# Substitutions in a minibinder against ribonuclease VapC

Target, ribonuclease VapC from Actinomycetes: MIYLDSSALVKLIHPELETRALRSWLAARPGLSVSSALGMLEVTRALRRSDPAALPRVPGVLARVTLVPIDEPVIAAAAALSDPLLRSLGALHLATALRLGAPSLVFVSYDKRLSVAAAQERLNVAVPV

Starting binder, 63 residues: LEDLLTVEEFRRAYRAAKRYKNGVAAGDSEEAERALREFERILRENLDDEDYEFYYDIFVLIA

Modelled complex:
Amino acid sequence: MIYLDSSALVKLIHPELETRALRSWLAARPGLSVSSALGMLEVTRALRRSDPAALPRVPGVLARVTLVPIDEPVIAAAAALSDPLLRSLGALHLATALRLGAPSLVFVSYDKRLSVAAAQERLNVAVPV
Amino acid sequence: LEDLLTVEEFRRAYRAAKRYKNGVAAGDSEEAERALREFERILRENLDDEDYEFYYDIFVLIA
Repeated sequence: MIYLDSSALVKLIHPELETRALRSWLAARPGLSVSSALGMLEVTRALRRSDPAALPRVPGVLARVTLVPIDEPVIAAAAALSDPLLRSLGALHLATALRLGAPSLVFVSYDKRLSVAAAQERLNVAVPV
Repeated sequence: LEDLLTVEEFRRAYRAAKRYKNGVAAGDSEEAERALREFERILRENLDDEDYEFYYDIFVLIA
């Protein structure tokens, strides 16, 4: 199981230096790709700002990703995280990944603060480059 | 990744949005109006116009 935060999702849609490495890394690891329901809105906002021409690709890319809904249990889990530097969206991604309970889950993020927080929660973290 | 609310601010806004939807469903227009005002206040106190609309859309999606 692979969890992709919004920074990883953007790289799958908008061609960046890391996009080829991320796609190759995912192709080598067949399995369920998962993210938060937040990812749709975060990706859309990011692409409106950086590459509006990529917006039509969003539905096709996200169709390959299972989006986990945000509900009160996820929000409560995010509030219980100990890292004081995490804010709401990062904490919700981390809490969603932790609640999946998959022992082999790999957390993929290009956000350095979130990657550090995920490693502190003892998740396997990848930043394919 | 723009991450502008604390978890506690996010949680308070989520609860206000749920109170709004519950008030509408119950036909309790006074409760729904109070909840909506609280929801909008939390967002406006913490966010500018563009970020306000982004977070408003998040809460529409999840609440």

The target site combined a helical face bearing Leu38, Leu41, Glu42, Arg45 and Arg49, a largely nonpolar stretch from Ile70 to Ala79 that included the acidic Glu72, and the segment from Arg87 to Leu92, where a loop entered a helix. The binder met it with its N-terminal loop and its first and third helices.

All structures and binding changes described here were predicted computationally, not observed. Each step modified the parent sequence, meaning the best design up to that point.

## Step 1: Trp14

With tryptophan in place of Tyr14, the predicted strength of binding shrank. Both rings lay against target Glu72 and Ile75, but in the variant, nearby Phe10 of the binder's first helix lost contact with target Ile75. The larger ring may have disturbed its neighbour's packing.

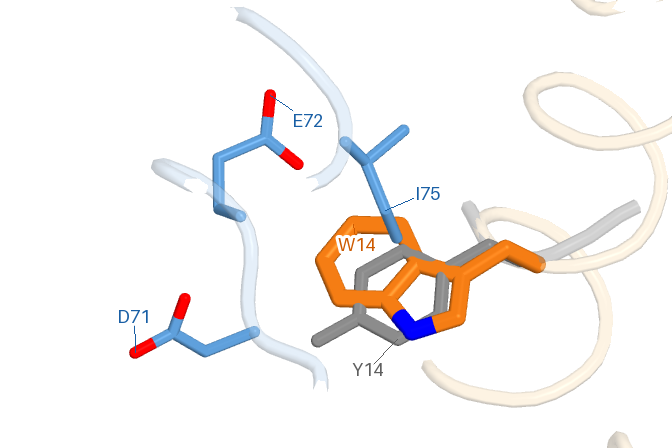
Tryptophan (orange) in place of Tyr14 (gray), with target Asp71, Glu72 and Ile75 in blue. Throughout, dashed lines are the polar contacts of just the one model drawn; only those that persist from model to model count as bonds in the text.

## Step 2: Trp3, Lys54 and Met62

Tryptophan in place of Asp3, lysine in place of Phe54 and methionine in place of Ile62 yielded a far looser predicted binder. In the parent, Asp3 hydrogen-bonded to the target backbone from Ser88 to Gly90, Phe54 covered target Leu41, Glu42 and Arg45, and Ile62 met target Ile70. The variant could not be placed reliably, leaving its contacts unknown.

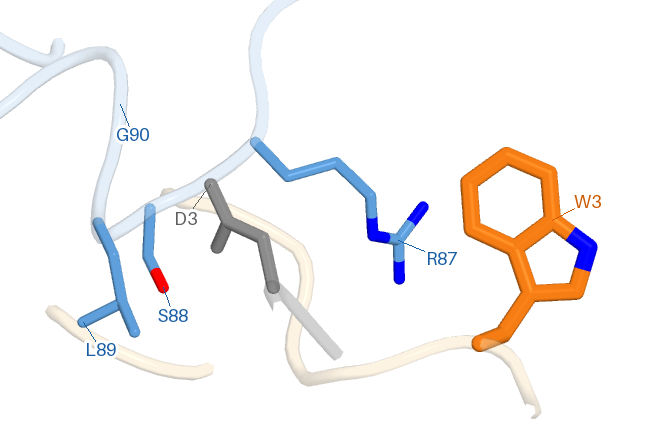
Tryptophan in place of Asp3, overlaid on the parent's pose beside target Arg87 to Gly90.

## Step 3: Met3 and Tyr61

The variant with methionine in place of Asp3 and tyrosine in place of Leu61 was expected to bind less tightly than the parent sequence. Tyr61 retained contact with target Leu41 and added Ala37, while Met3 made no lasting contact. Losing the aspartate's hydrogen bonds probably outweighed the added packing.

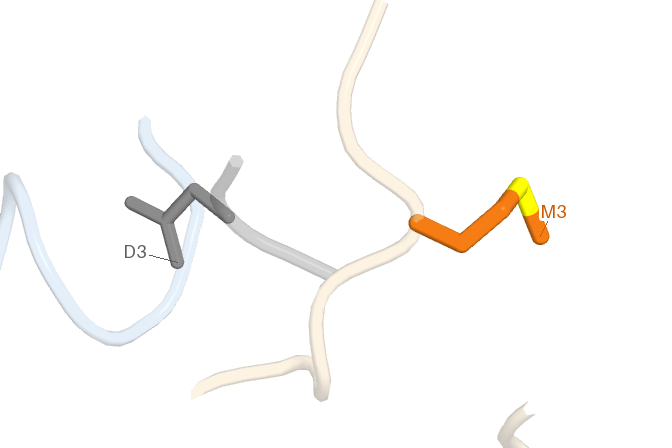
Methionine in place of Asp3, with the parent overlaid on the variant's pose.

## Step 4: Ala11 and Phe61

With alanine in place of Arg11 and phenylalanine in place of Leu61, computed binding weakened. Ala11 gave up a salt bridge to target Glu72 and most of the contact with target Ile75. Phe61 spread from target Leu41 to Ala37 and Met40, apparently without compensating.

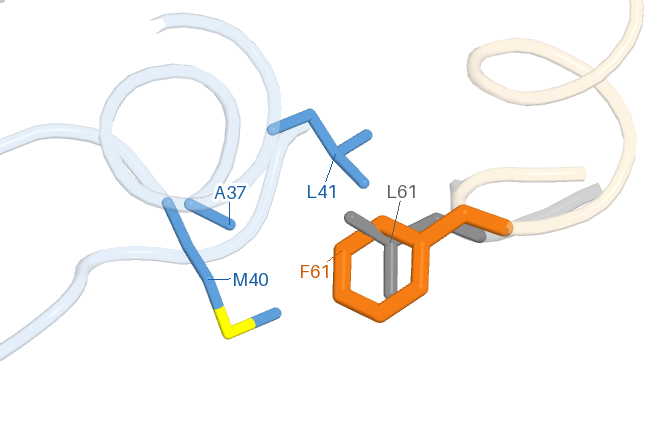
Phenylalanine in place of Leu61, with target Ala37, Met40 and Leu41.

## Step 5: Tyr3, Tyr51 and Met62

Tyrosine in place of both Asp3 and Asp51, with methionine in place of Ile62, yielded a much looser binder in the model. The substitutions removed carboxylates that had bonded to the target's Ser88 to Gly90 backbone and to its Arg45. That loss was a plausible cause, although no dependable structure of the complex emerged.

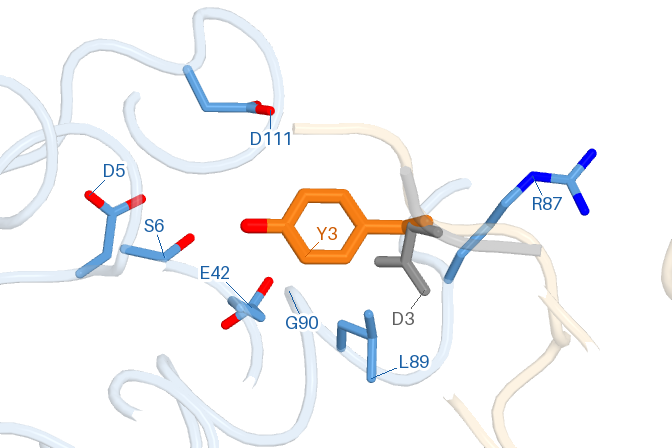
Tyrosine in place of Asp3, with target residues including Arg87, Leu89 and Gly90.

## Step 6: Leu46

The variant with leucine in place of Asn46 was expected to bind about as well as the parent sequence. Neither residue at this second-helix position engaged the target consistently. A hydrogen bond between the binder's Glu50 and target Arg45 disappeared at no evident cost, and the starting design remained the parent.

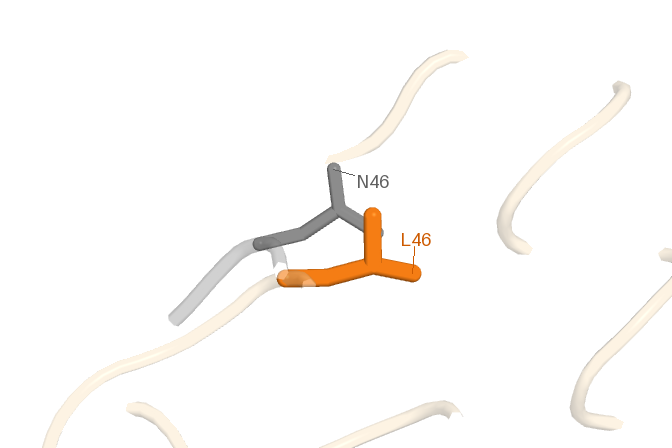
Leucine in place of the binder's Asn46.

## Step 7: Glu3, Ile4 and Leu57

With glutamate in place of Asp3, isoleucine in place of Leu4 and leucine in place of Asp57, predicted binding strength fell sharply. Glu3 kept the charge but none of the hydrogen bonds, suggesting that side-chain length mattered. Ile4 rested against target Arg87 without the former backbone hydrogen bond, and Leu57 made fuller contact with target Leu41.

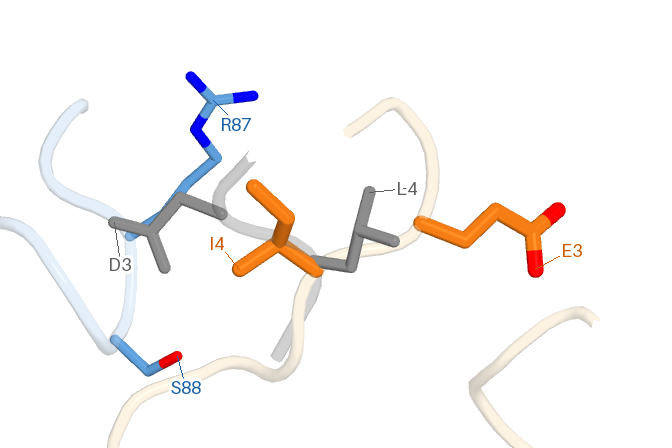
Glutamate and isoleucine in place of Asp3 and Leu4 near target Arg87 and Ser88, with the parent overlaid on the new pose.

## Step 8: Ala4

Alanine in place of Leu4 yielded a tighter predicted binder, which became the parent sequence. This loop residue bonded to target Arg87 through its backbone, and alanine preserved that bond. The binder's Asp3 gained packing against target Ser88, while its Glu50 lost the hydrogen bond to target Arg45. The smaller side chain may have let the loop settle more closely.

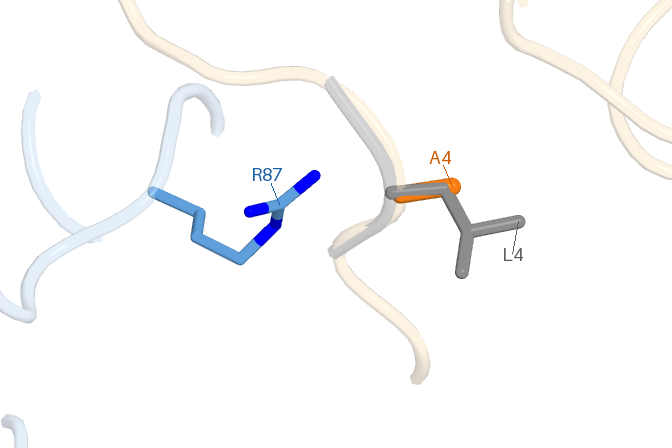
Alanine in place of Leu4, with target Arg87.

## Step 9: Trp3 and Lys15

The variant with tryptophan in place of Asp3 and lysine in place of Arg15 was expected to bind far less tightly than the new parent. Position 15 only grazed target Glu72 with either residue. Trp3 was the likelier cause, having traded the aspartate's entire hydrogen-bond network for a faint contact with target Arg87.

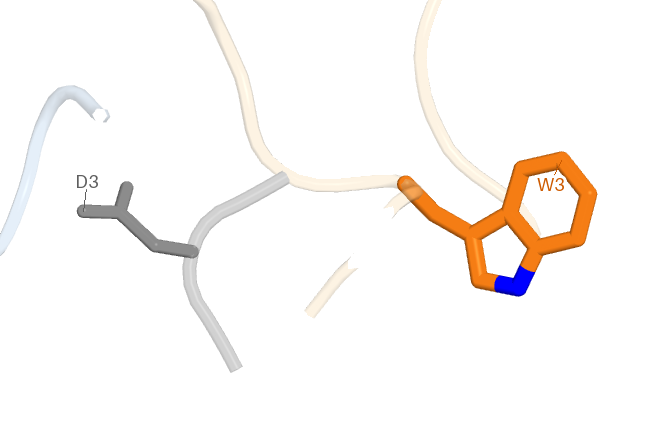
Tryptophan in place of Asp3, with the parent overlaid on the variant's pose.

## Step 10: Tyr11

With tyrosine in place of Arg11, modelled binding strength shrank. Tyrosine still lay against target Ile75 but, being uncharged, could not form the salt bridge to target Glu72. This single substitution suggested that the charge pair contributed something packing alone did not supply.

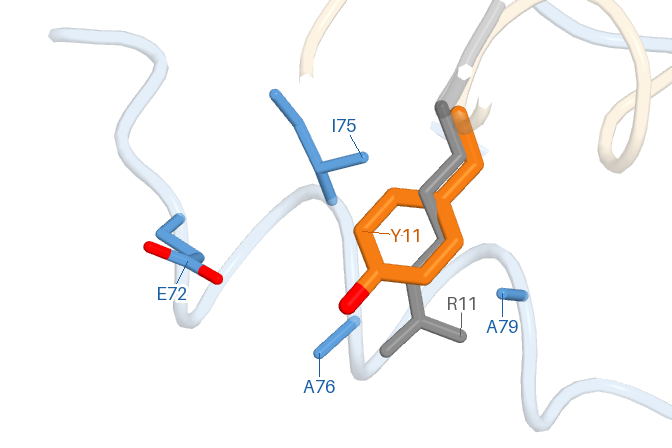
Tyrosine in place of Arg11, with target Glu72, Ile75, Ala76 and Ala79.

## Step 11: Leu14, His54 and Leu58

Leucine in place of both Tyr14 and Ile58, with histidine in place of Phe54, yielded a looser computed binder. Leu14 lost target Glu72 and scarcely reached Ile75, while His54 kept target Arg45 but lost Leu41 and Glu42. Leu58 preserved the contacts with target Leu38 and Leu41, so thinner packing at the other two positions seemed the better explanation.

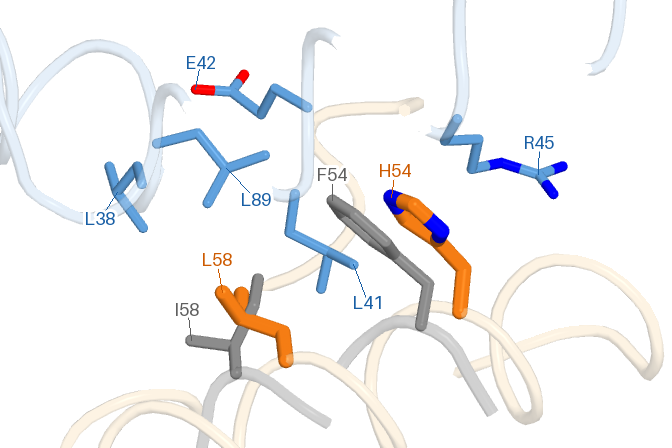
Histidine and leucine in place of Phe54 and Ile58, with target Leu38, Leu41, Glu42 and Arg45.

## Step 12: Gln10

The variant with glutamine in place of Phe10 was expected to bind far less tightly than the parent sequence. The phenyl ring had linked two parts of the site, touching target Ile75 on one side and Ser88 and Leu92 on the other. A polar amide probably suited this largely nonpolar patch poorly, though the variant's placement was too uncertain to assign contacts.

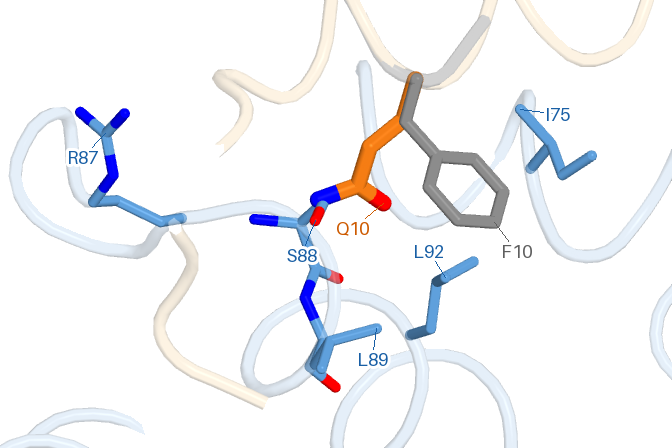
Glutamine in place of Phe10, overlaid on the parent's pose near target Ile75, Ser88 and Leu92.

## Step 13: Arg2 and Gly7

With arginine in place of Glu2 and glycine in place of Val7, predicted binding dropped steeply. Glu2 had only brushed target Arg49 and Leu89, and Arg2 found no stable partner. Gly7 lost most of valine's packing against target Ala78 and Ala79. Glycine may also have destabilized the first helix, and the target's arginines may have repelled the new positive charge.

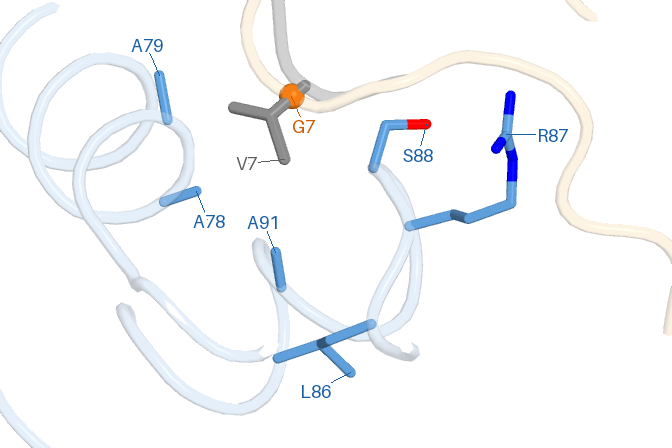
Glycine in place of Val7, with target residues including Ala78, Ala79 and Ser88.

## Step 14: Ile3, Asp50 and Leu54

Isoleucine in place of Asp3, aspartate in place of Glu50 and leucine in place of Phe54 yielded a far looser modelled binder. Nonpolar Ile3 could not reproduce the aspartate's hydrogen bonds, probably the main cost. Asp50 exchanged a salt bridge with target Arg49 for a backbone hydrogen bond to target Arg45, and Leu54 no longer reached target Glu42.

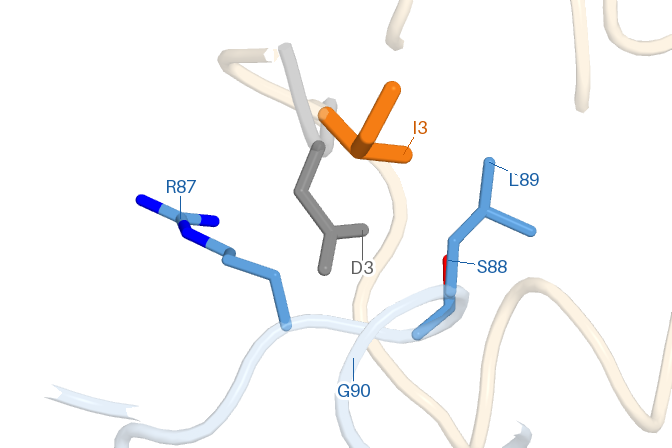
Isoleucine in place of Asp3, with target Arg87 to Gly90.

## Step 15: Leu6, Tyr50 and Trp54

The variant with leucine in place of Thr6, tyrosine in place of Glu50 and tryptophan in place of Phe54 was expected to bind less tightly than the parent. The new side chains added packing against target Arg87, Arg45 and Leu89, respectively. However, the salt bridge to target Arg49 vanished and the binder's Ile58 left target Leu38, losses that may have outweighed those gains.

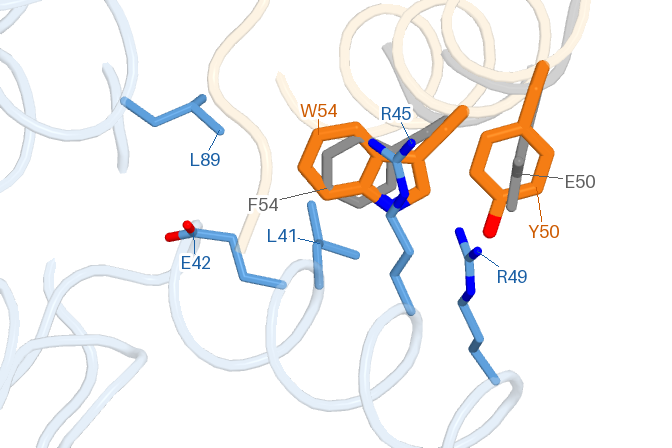
Tyrosine and tryptophan in place of Glu50 and Phe54, with target Leu41, Arg45, Arg49 and Leu89.

## Step 16: Tyr1 and Glu11

With tyrosine in place of Leu1 and glutamate in place of Arg11, computed binding strength declined. Position 1 had no persistent contact before or after. Glu11 stayed against target Ile75 but replaced the salt bridge to target Glu72 with a potentially repulsive pairing, consistent with the earlier losses at this position.

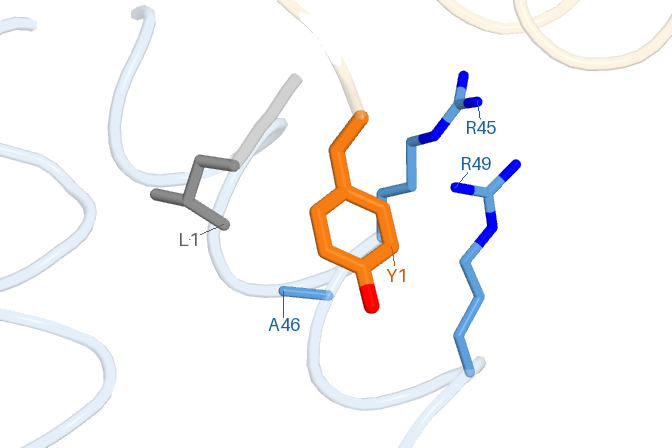
Tyrosine in place of Leu1 near target Arg45, Ala46 and Arg49, with the parent overlaid on the new pose.

## Step 17: Ser31 and Asp54

Serine in place of Glu31 and aspartate in place of Phe54 yielded a tighter predicted binder, and both were carried forward. Asp54 gave up the ring's contacts with target Leu41 and Glu42 but formed salt bridges to target Arg45 and Arg49. Elsewhere, the binder's Leu1 settled against target Glu42 and Leu89, and its Asp51 lost a bridge to target Arg45. Position 31 made no sustained contact, so charge pairing at 54 was the likelier source of the gain, although it was not tested alone.

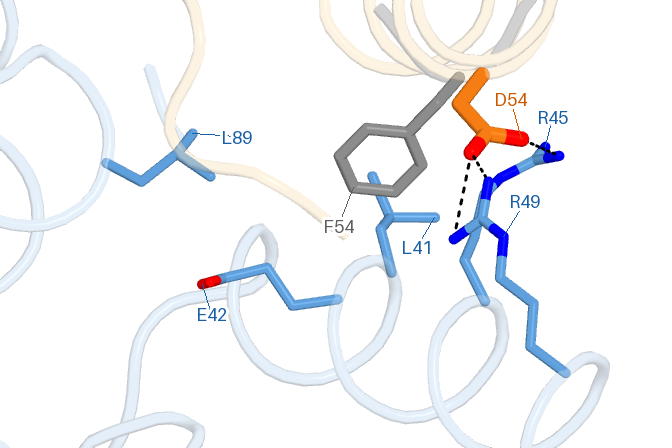
Aspartate in place of Phe54, with target Leu41, Glu42, Arg45 and Arg49.

## Step 18: Ser6

The variant with serine in place of Thr6 was expected to bind about as well as the parent sequence. Both loop residues merely skimmed target Arg87 and Ser88, so threonine's extra methyl group appeared to matter little. Thr6 was retained.

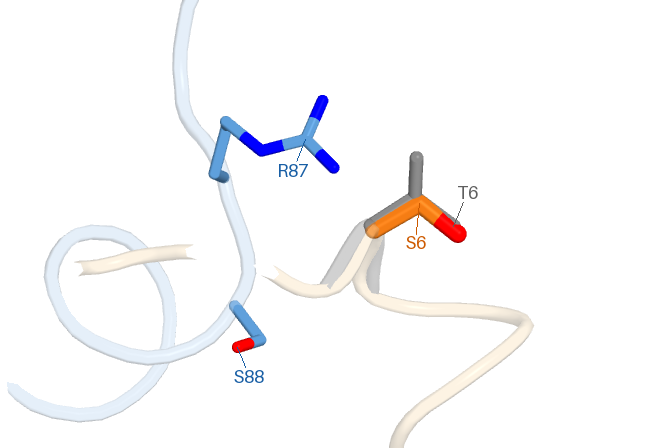
Serine in place of Thr6, with target Arg87 and Ser88.

## Step 19: Phe14, Ala57 and Gln61

With phenylalanine in place of Tyr14, alanine in place of Asp57 and glutamine in place of Leu61, predicted binding strength grew, and all three were kept. Phe14 held target Ile75 but no longer touched Asp71. Ala57 remained against target Arg45 without the former salt bridge, and the binder's Ile58 now also reached that arginine. Gln61 met target Leu41 more fully than leucine had. Alanine may have stabilized the third helix or eased repulsion from the binder's Asp54, but the contacts did not single out a cause.

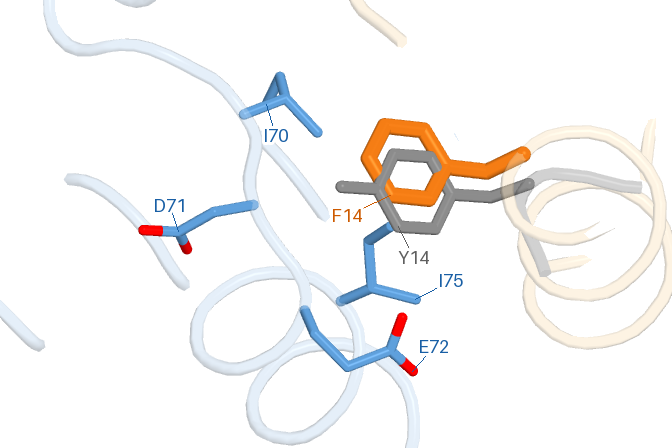
Phenylalanine in place of Tyr14, with target Ile70, Asp71, Glu72 and Ile75.

## The final design

Best sequence overall: LEDALTVEEFRRAFRAAKRYKNGVAAGDSESAERALREFERILRENLDDEDYEDYYAIFVQIA

This design carried Ala4, Phe14, Ser31, Asp54, Ala57 and Gln61, and was predicted to bind far more tightly than the starting binder.

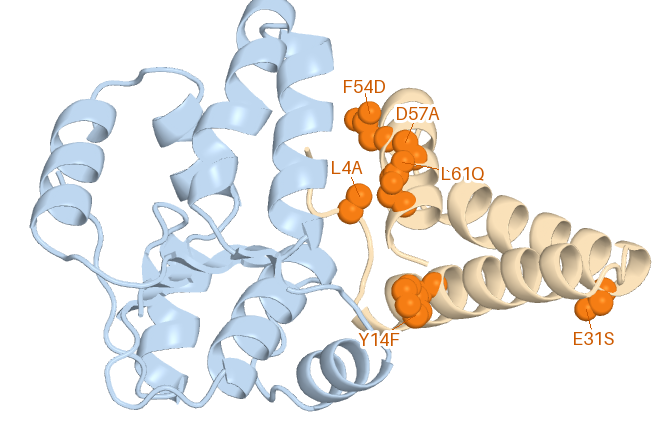
The final complex, with the target in pale blue, the binder in pale orange and the substituted side chains as orange spheres.

## What the predictions favored

In the binder's N-terminal loop, the predictions favored aspartate at position 3, whose short carboxylate appeared to cap the target helix beginning at Ser88. Every variant lacking it fared worse, even with glutamate, although all carried other substitutions. Binder positions 4 and 5 contributed backbone hydrogen bonds, and alanine was preferred to leucine at 4.

On the first helix, they favored nonpolar Val7 against target Ala78 and Ala79, aromatic Phe10 between target Ile75 and Leu92, and positively charged Arg11 opposite target Glu72. Phenylalanine or tyrosine suited position 14, whereas tryptophan did not.

On the third helix, the best design presented acidic Asp54 to target Arg45 and Arg49, with Ala57, Ile58 and Gln61 packed along target Arg45 and Leu41. The binder's Tyr55 and Ile62 covered target Leu89 and Ile70, respectively.

The predictions argued against replacing the binder's Asp3, making position 10 polar, removing the positive charge at 11 and, less certainly, placing glycine at 7. Larger aromatic residues at 54 or 61 added contacts, but no variant containing them improved on its parent.